The target is a NUDIX hydrolase from Oceanithermus.

Target sequence: MAEGRTPKTSKRTAHRGPKAKLKRKVTSAGGVVFRGCRKPRVLLIMPAKGKRRRWSLPKGRVEPGERYWQTARREVKEETGVNVKVLDPIERVRYYFMAHDDEGVEVNKRVHYFLMRYEGGELRPQVEEVRQVRWFPVEEAERLLAFENERRVFRAALERWRKRCKQATR

Starting binder: KSVKDLDFSDEDLAELARLLDKAKKAKGKDKEKYAKELEKALIKKGFTKEQAAVFVRVNVYRGNDMSLSESIDMLEPDDR

In silico complex, binder last:
């Protein structure tokens, strides 16, 4: 009879490790995708997870071996179904937050954003990550974006898109 | 216990927003005082001590330029 093992309910208090162990770095890339010059539209996504329904720029995590522009293009395709040409880097955003899935872990998040041109494809939201994908008139997009850092990225991207559109008409 | 499952009333959000703003604006000993007040309020709303400590560290001391609403939104799952 193997009686040497009794079931235990372990209720031991979790101990925080050293501060260096309680930190995580995450790098993502994404983009501001435009179509049209006279009435430009921009591609926004609504994330599937979370309680609040908020519009955001498409982005996703960098995978081993990827350049950031490659990540940005791949993630736009995965989240939205849209094919793009990656144009200019726009801005890198950095912020910190508490990991939702690991108590006591500080996340240092960095996102590389790129200006992008729509090159075809039908909108197809990635069911697990994206609830909705939609084109919006650029005049509406800034107020729809939930985070100020993304609004800043959008403003910079739109300025560059309009310059490119003016140059293309010459 | 996951903070993503906590519900915050508008009243809770207003209280936490005021505390966060005071802690961000304060300096020296006052900053520590208001940061502790925020930490205690978060624990009262269901944060563990570790969760509250990290929330205060990233939002009060790291210099994130985020509103309370944005900071609470960052608690929700996002693999992107």
């Amino acid at each position: 009879m193997a009686e040497g093992r009794t079931p235990k309910t372990s209720k031991r208090t979790a101990h925080r490790g050293p501060k260096a162990k309680l930190k995580r770095k995450v790098t993502s890339a994404g983009g501001v995708v435009f179509r049209g010059c006279r009435k430009p539209r921009v591609l926004l996504i609504m994330p599937a997870k979370g309680k609040r329904r908020r519009w955001s720029l498409p982005k996703g995590r960098v995978e081993p071996g990827e350049r950031y522009w490659q990540t940005a293009r791949r993630e736009v395709k995965e989240e939205t179904g849209v094919n793009v040409k990656v144009l200019d880097p726009i801005e890198r955003v950095r912020y910190y937050f508490m990991a939702h899935d690991d108590e006591g872990v500080e996340v240092n998040k960095r996102v590389h954003y790129f200006l992008m041109r729509y090159e075809g494809g039908e909108l197809r939201p990635q069911v697990e990550e994206v609830r909705q994908v939609r084109w919006f008139p650029v005049e509406e997009a800034e107020r729809l974006l939930a985070f100020e850092n993304e609004r800043r990225v959008f403003r910079a991207a739109l300025e560059r898109w309009r310059k490119r559109c003016k140059q293309a008409t010459r | 216990k996951s903070v993503k499952d906590l519900d915050f009333s508008d009243e809770d959000l207003a209280e936490l927003a005021r505390l966060l703003d005071k802690a961000k604006k304060a300096k020296g000993k006052d900053k520590e005082k208001y940061a502790k007040e925020l930490e205690k309020a978060l624990i009262k709303k269901g944060f563990t001590k570790e969760q509250a400590a990290v929330f205060v560290r990233v939002n009060v001391y790291r210099g994130n330029d985020m509103s309370l609403s944005e900071s609470i939104d960052m608690l929700e799952p996002d693999d992107r």

All structures and effects on binding described here are computed predictions, not measurements.

The first mutant combines Lys1Tyr, Asp79Ala and Arg80Ala, for a predicted loss against the starting design, our initial reference. The binder's Asp79 gives up a salt bridge to target Lys49, and Arg80 loses hydrogen bonds to target Ser28, Ser56 and Leu57. The pose shifts and the alanines settle against target Phe147 and Phe97, apparently a poor substitute for those polar anchors.

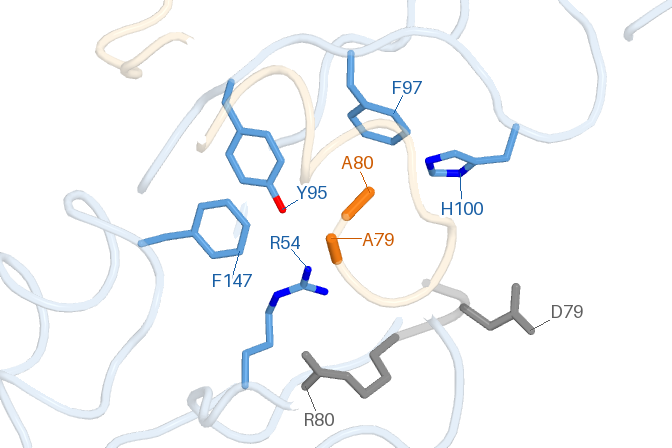
Arg80Ala and Asp79Ala near target Phe97 and Phe147, with the old binder laid onto the new pose (old side chains gray, new ones orange, target residues blue). These views use one predicted model apiece and draw its polar contacts as dashes; the text counts only contacts that most of the models share.

Asp7Ser, Ala53Asn and Arg80Lys are predicted to destabilize the complex severely. The binder can no longer be placed reliably. Only Arg80 had steady target contacts, so lysine may keep the charge while lacking arginine's hydrogen-bonding reach, though the other mutations could disturb the binder's fold.

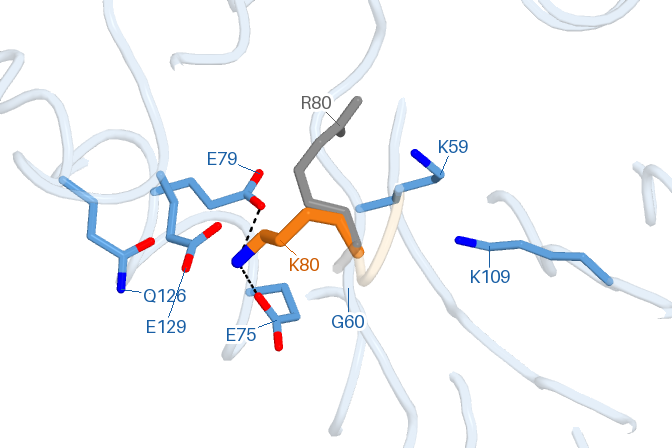
Arg80Lys with target Lys59, Glu79 and Glu129.

Gln51Phe, Arg57Gly and Arg80Lys bring a large predicted loss, again with no trustworthy pose. Phenylalanine cannot make Gln51's hydrogen bond to target Glu103. Glycine removes Arg57's salt bridge to target Glu106 and may also loosen the binder's third helix.

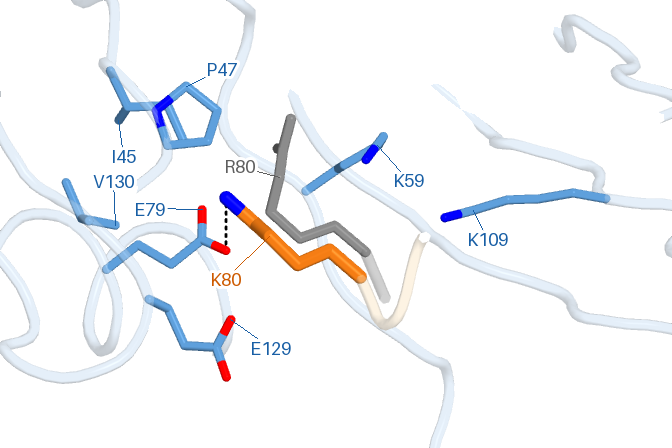
Arg80Lys with target Ile45, Lys59 and Glu79.

With Arg57Met, Glu76Asp and Arg80Gln, the predicted loss is large. Asp76 keeps a hydrogen bond to the backbone of target Lys51, but neutral Met57 only grazes target Glu106. The pose moves, Gln80 ends up by target Phe97 and His100, and the binder's tail loses salt bridges to target Lys49 and Lys59.

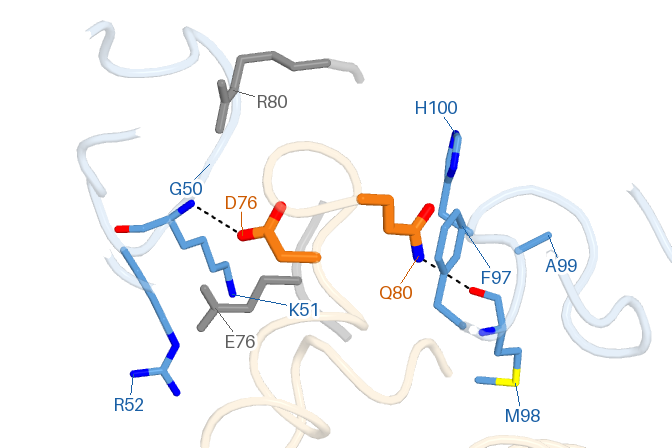
Arg80Gln and Glu76Asp near target Lys51, Phe97 and His100, with the old binder laid onto the new pose.

Arg57Ser, Asn64Gln and Leu75Ala are predicted to destabilize the complex. Ser57 trades the salt bridge to target Glu106 for hydrogen bonds to target His15 and Pro18, while the longer Gln64 misses the backbone hydrogen bond to target Tyr96. Ala75's new backbone link to target His100 does not appear to compensate.

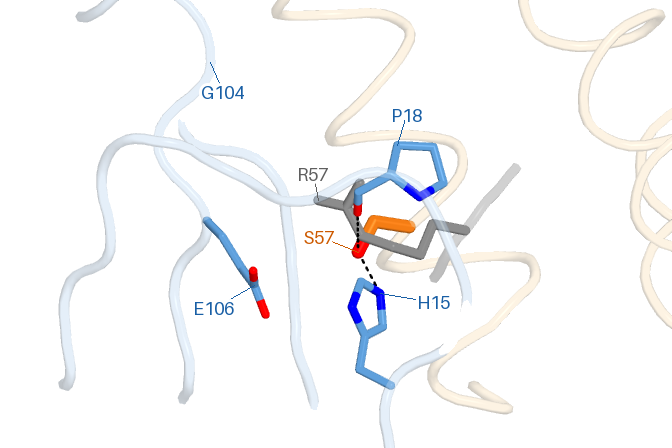
Arg57Ser with target His15, Pro18 and Glu106.

Combining Arg57Gln, Arg62Tyr and Glu70Leu gives a large predicted loss and leaves the pose uncertain. Both arginines that paired with target Glu106 are gone, and leucine cannot reproduce Glu70's hydrogen bond to the backbone of target Glu148.

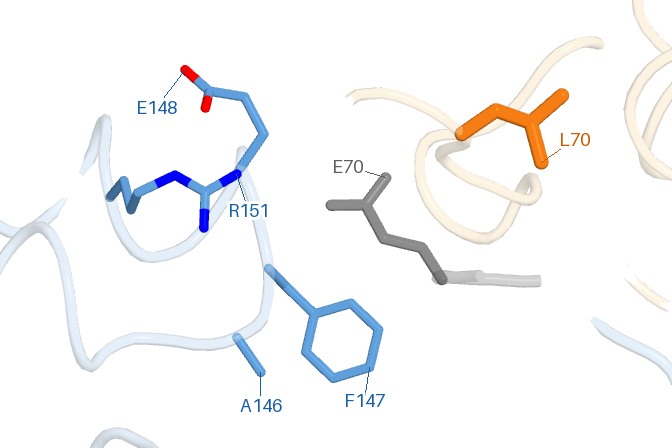
Glu70Leu by target Phe147 and Glu148, with the mutant laid onto the earlier design's pose.

Glu50Lys, Arg62Lys and Glu76Gln leave predicted binding essentially unchanged, so the reference stays. Position 50 makes little contact either way, and Gln76 still hydrogen-bonds to the backbone of target Lys51. Lys62 preserves both the packing on target Tyr96 and the salt bridge to target Glu106, suggesting that either long, positive side chain will serve.

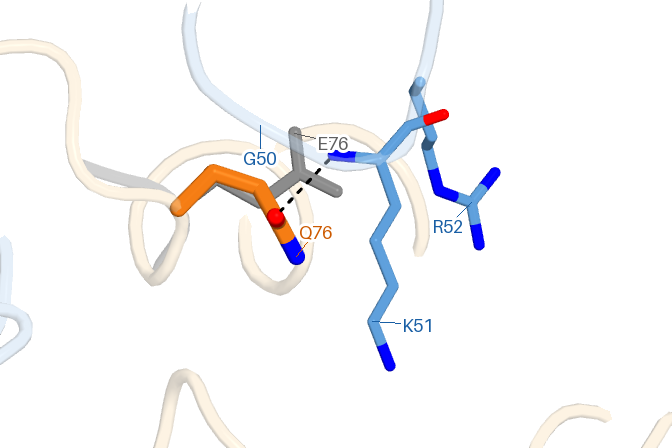
Glu76Gln with target Gly50, Lys51 and Arg52.

Arg62Asn with Met66Leu produces a predicted loss. Leu66 rests on target Tyr95 just as methionine did. Asn62, however, offers target Glu106 only a neutral hydrogen bond, which makes the missing charge the likelier cause.

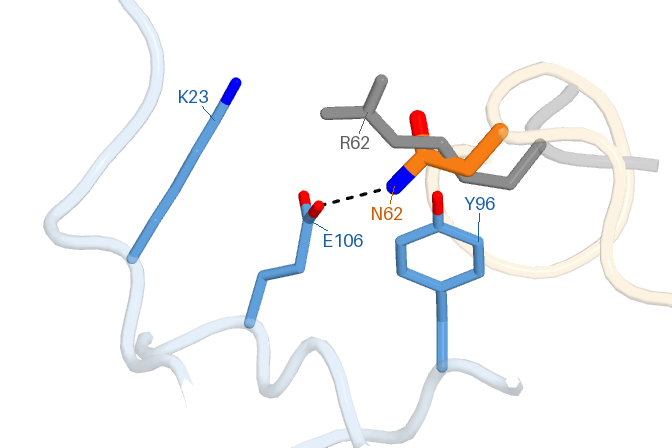
Arg62Asn with target Lys23, Tyr96 and Glu106.

Pro77Gly and Asp78Glu deliver a predicted gain, and this mutant becomes the reference. Proline lay against target Lys49 and His100, whereas glycine makes a backbone hydrogen bond to that histidine. Glu78 moves its salt bridge from target Lys59 to Lys49 and packs there too. A more flexible tail with a longer acid may fit this basic patch better.

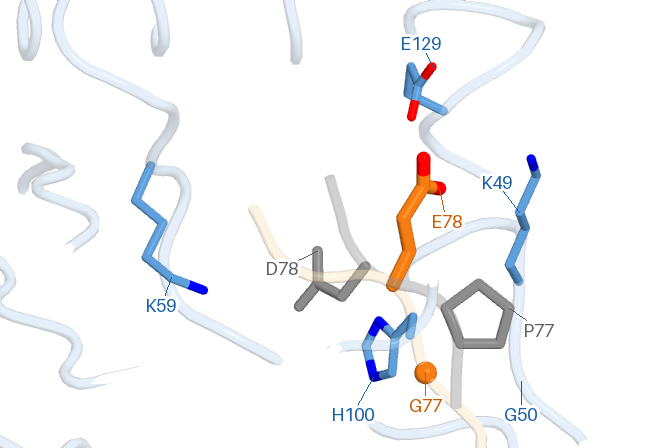
Asp78Glu and Pro77Gly with target Lys49, Lys59 and His100.

Lys4Ile, Phe47Met and Arg80Glu are predicted to destabilize the complex sharply. Ile4 adds contact with target His100, and position 47 still has no steady partner. In this reference, Arg80 forms a salt bridge with target Glu79 and several hydrogen bonds nearby. Glutamate loses that whole network, probably the main cost.

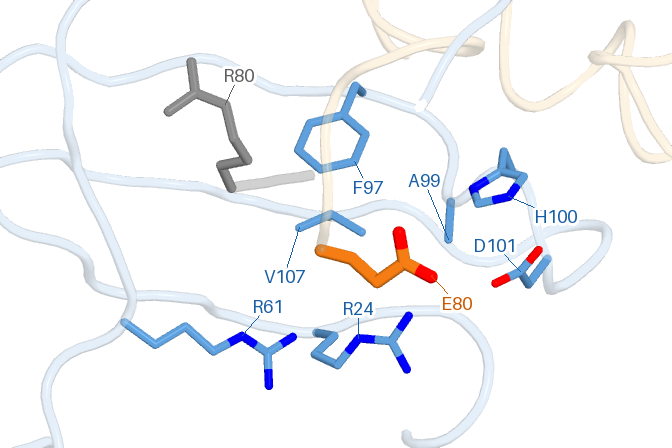
Arg80Glu near target Arg61 and Phe97, with the old binder laid onto the new pose.

Pairing Glu50Lys with Gln51His results in a predicted loss. Glu50 now has a salt bridge with target Arg16, which lysine cannot keep. That may explain why the same mutation was tolerated earlier. His51 packs against target Met98 and Glu103 but lacks glutamine's hydrogen bond to the latter.

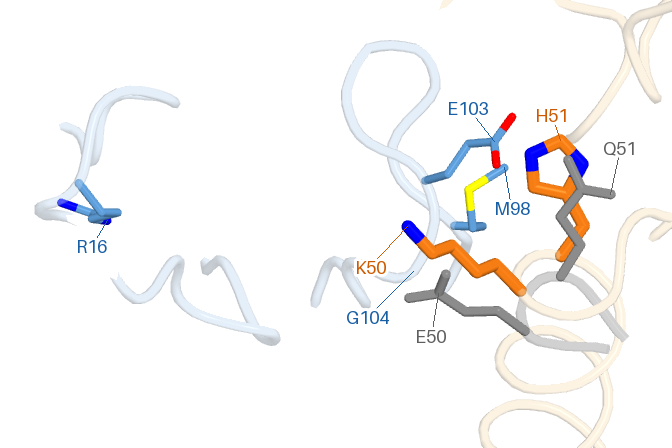
Gln51His and Glu50Lys with target Arg16, Met98 and Glu103.

Gln51His, Met66Leu and Gly77Glu are predicted to stabilize the complex, and all three enter the reference. This time His51 hydrogen-bonds to the backbone of target His100, Asp102 and Gly104. Leu66 sits on target Tyr95 instead of Phe147, and Glu77 exchanges glycine's backbone bond for salt bridges to target Arg54 and Lys59. Both His51 and Leu66 appeared in earlier losses, so context or the added acid may be decisive.

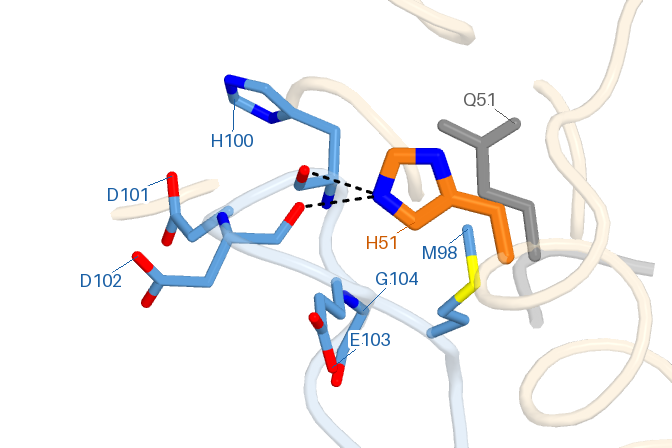
Gln51His with target Met98 and the loop from His100 to Gly104.

Met74Leu, Glu76Gln and Glu78Tyr yield a predicted gain and are carried forward as the new reference. Leu74 meets the same target aromatics as methionine (Tyr95, Phe97 and Phe147), perhaps with a firmer fit. Gln76 shifts from target Gly50 to Lys51. Tyr78 lies against target Lys49 and removes a negative charge that sat near target Asp101. No single mutation can take the credit.

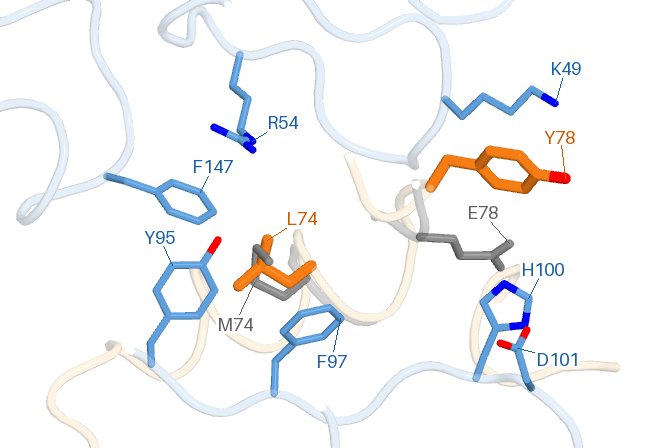
Met74Leu and Glu78Tyr with target Lys49, Tyr95, Phe97 and Phe147.

A large predicted loss follows from Val3Ile, Arg62Met and Asp73Ser. Ile3 still touches target His100, and Met62 retains arginine's packing but cannot form its salt bridge to target Glu106. Ser73 loses the salt bridge to target Arg52 and the contact with target Phe147. Removing two charge pairs at once plausibly accounts for the drop.

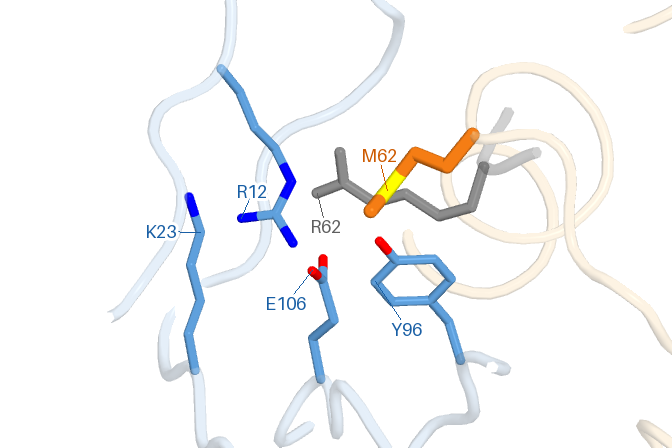
Arg62Met with target Lys23, Tyr96 and Glu106.

Lys4Gln and the reversion Leu74Met are predicted to destabilize the complex greatly. Both positions keep their partners, target His100 and the aromatic cluster respectively, so their own contacts do not explain the result. Elsewhere, the binder's His51 loses its hydrogen bonds to target His100 and Asp102.

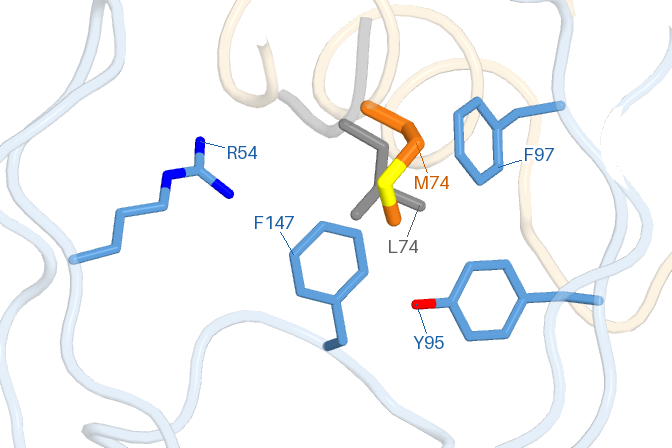
Leu74Met with target Tyr95, Phe97 and Phe147.

For Val3Glu, Glu50Asp and Leu74Glu, the outcome is a predicted loss. Glu3 lets go of target His100, while Asp50 stays against target Glu103. Glu74 gains a hydrogen bond to target Tyr95 and a salt bridge to target Lys109, which may only partly repay the cost of placing a charge among aromatic rings.

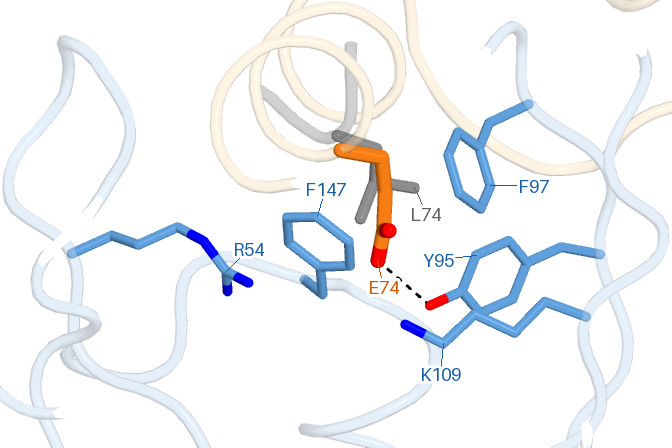
Leu74Glu with target Tyr95, Phe97, Lys109 and Phe147.

Glu70Asp, Leu75Gly and Glu77Arg cause a large predicted loss. Asp70 finds target Arg54 but drops the hydrogen bond to target Glu148. Gly75 has no side chain to cover target Met98 and His100. Arg77 gives up a salt bridge to target Arg54 and puts a positive charge beside target Lys49, probably a poor match.

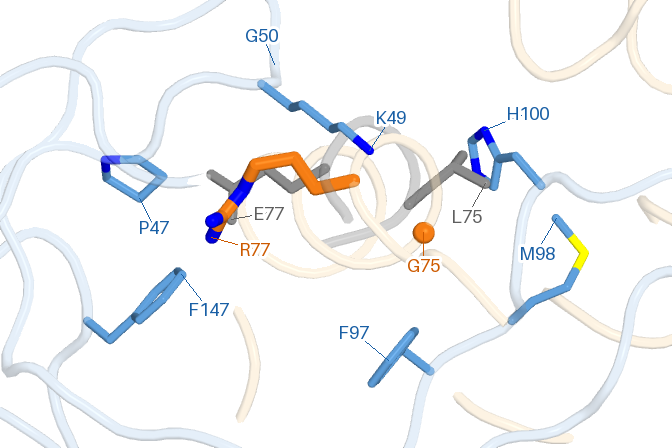
Glu77Arg and Leu75Gly with target Lys49, Met98 and His100.

Val54Gln, Arg57Lys and Arg62Leu are predicted to destabilize the complex strongly. Gln54 keeps valine's contacts with target Met98 and Gly104, although it is more polar. Lys57 still pairs with target Glu106 but Leu62 cannot, echoing the other losses with a neutral residue at position 62. The binder's His51 also loses hydrogen bonds to target His100 and Asp102.

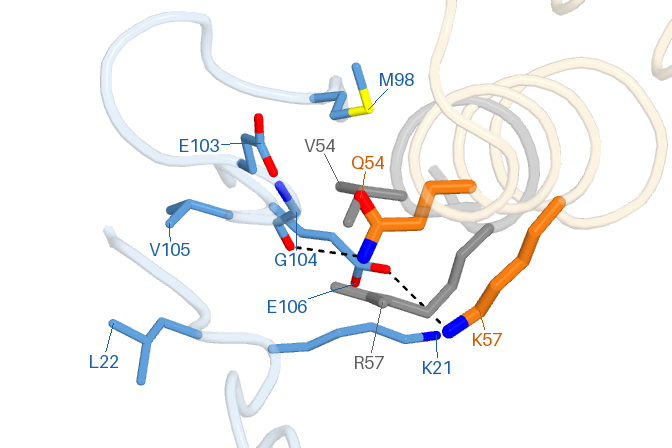
Val54Gln and Arg57Lys with target Lys21, Met98, Gly104 and Glu106.

The best design overall is the reference established by Met74Leu, Glu76Gln and Glu78Tyr, which also carries Gln51His, Met66Leu and Pro77Glu relative to the start. It shows a large predicted gain over the starting binder, with a confidently modelled interface.

Final binder: KSVKDLDFSDEDLAELARLLDKAKKAKGKDKEKYAKELEKALIKKGFTKEHAAVFVRVNVYRGNDLSLSESIDLLQEYDR

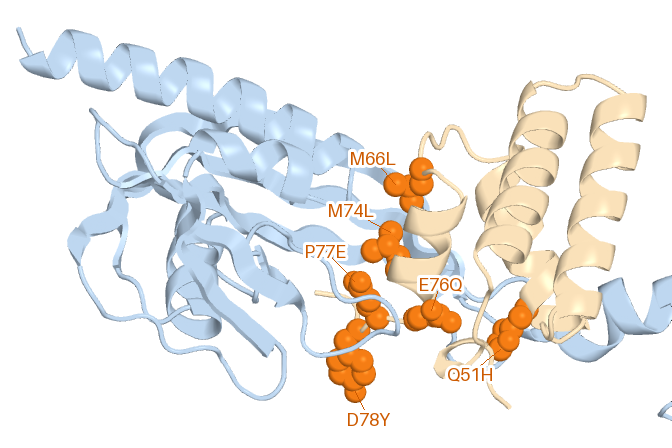
The final complex, with the target pale blue, the binder pale orange and side chains that differ from the start shown as orange spheres.

Because every mutant changes several positions, the lessons rest on recurring patterns. The predictions favor positive residues at binder positions 57 and 62, both paired with target Glu106. Arginine is the best-supported choice at 57, while lysine also appears acceptable at 62. They also favor Arg80, which reaches target Glu79 and bonds to the surrounding backbone. Every mutant replacing it, even with lysine, is a predicted loss.

Along the target strand from Tyr95 to Met98, the predictions favor nonpolar packing from binder Val54, Val58, Leu66, Leu74 and Leu75, with Leu74 among the aromatic rings. Binder His51 suits the adjoining target loop when it can hydrogen-bond to the backbone there, and Asn64 and Glu70 supply further bonds to the target's backbone. Facing the basic patch of target Lys49, Arg52 and Arg54, the preferred binder has acids at 73 and 77 and a tyrosine at 78.

The changes to avoid, by these predictions, are neutral residues at binder positions 57 and 62, any replacement of Arg80, a charge at 74, a positive residue at 77 and the loss of the side chain at 75.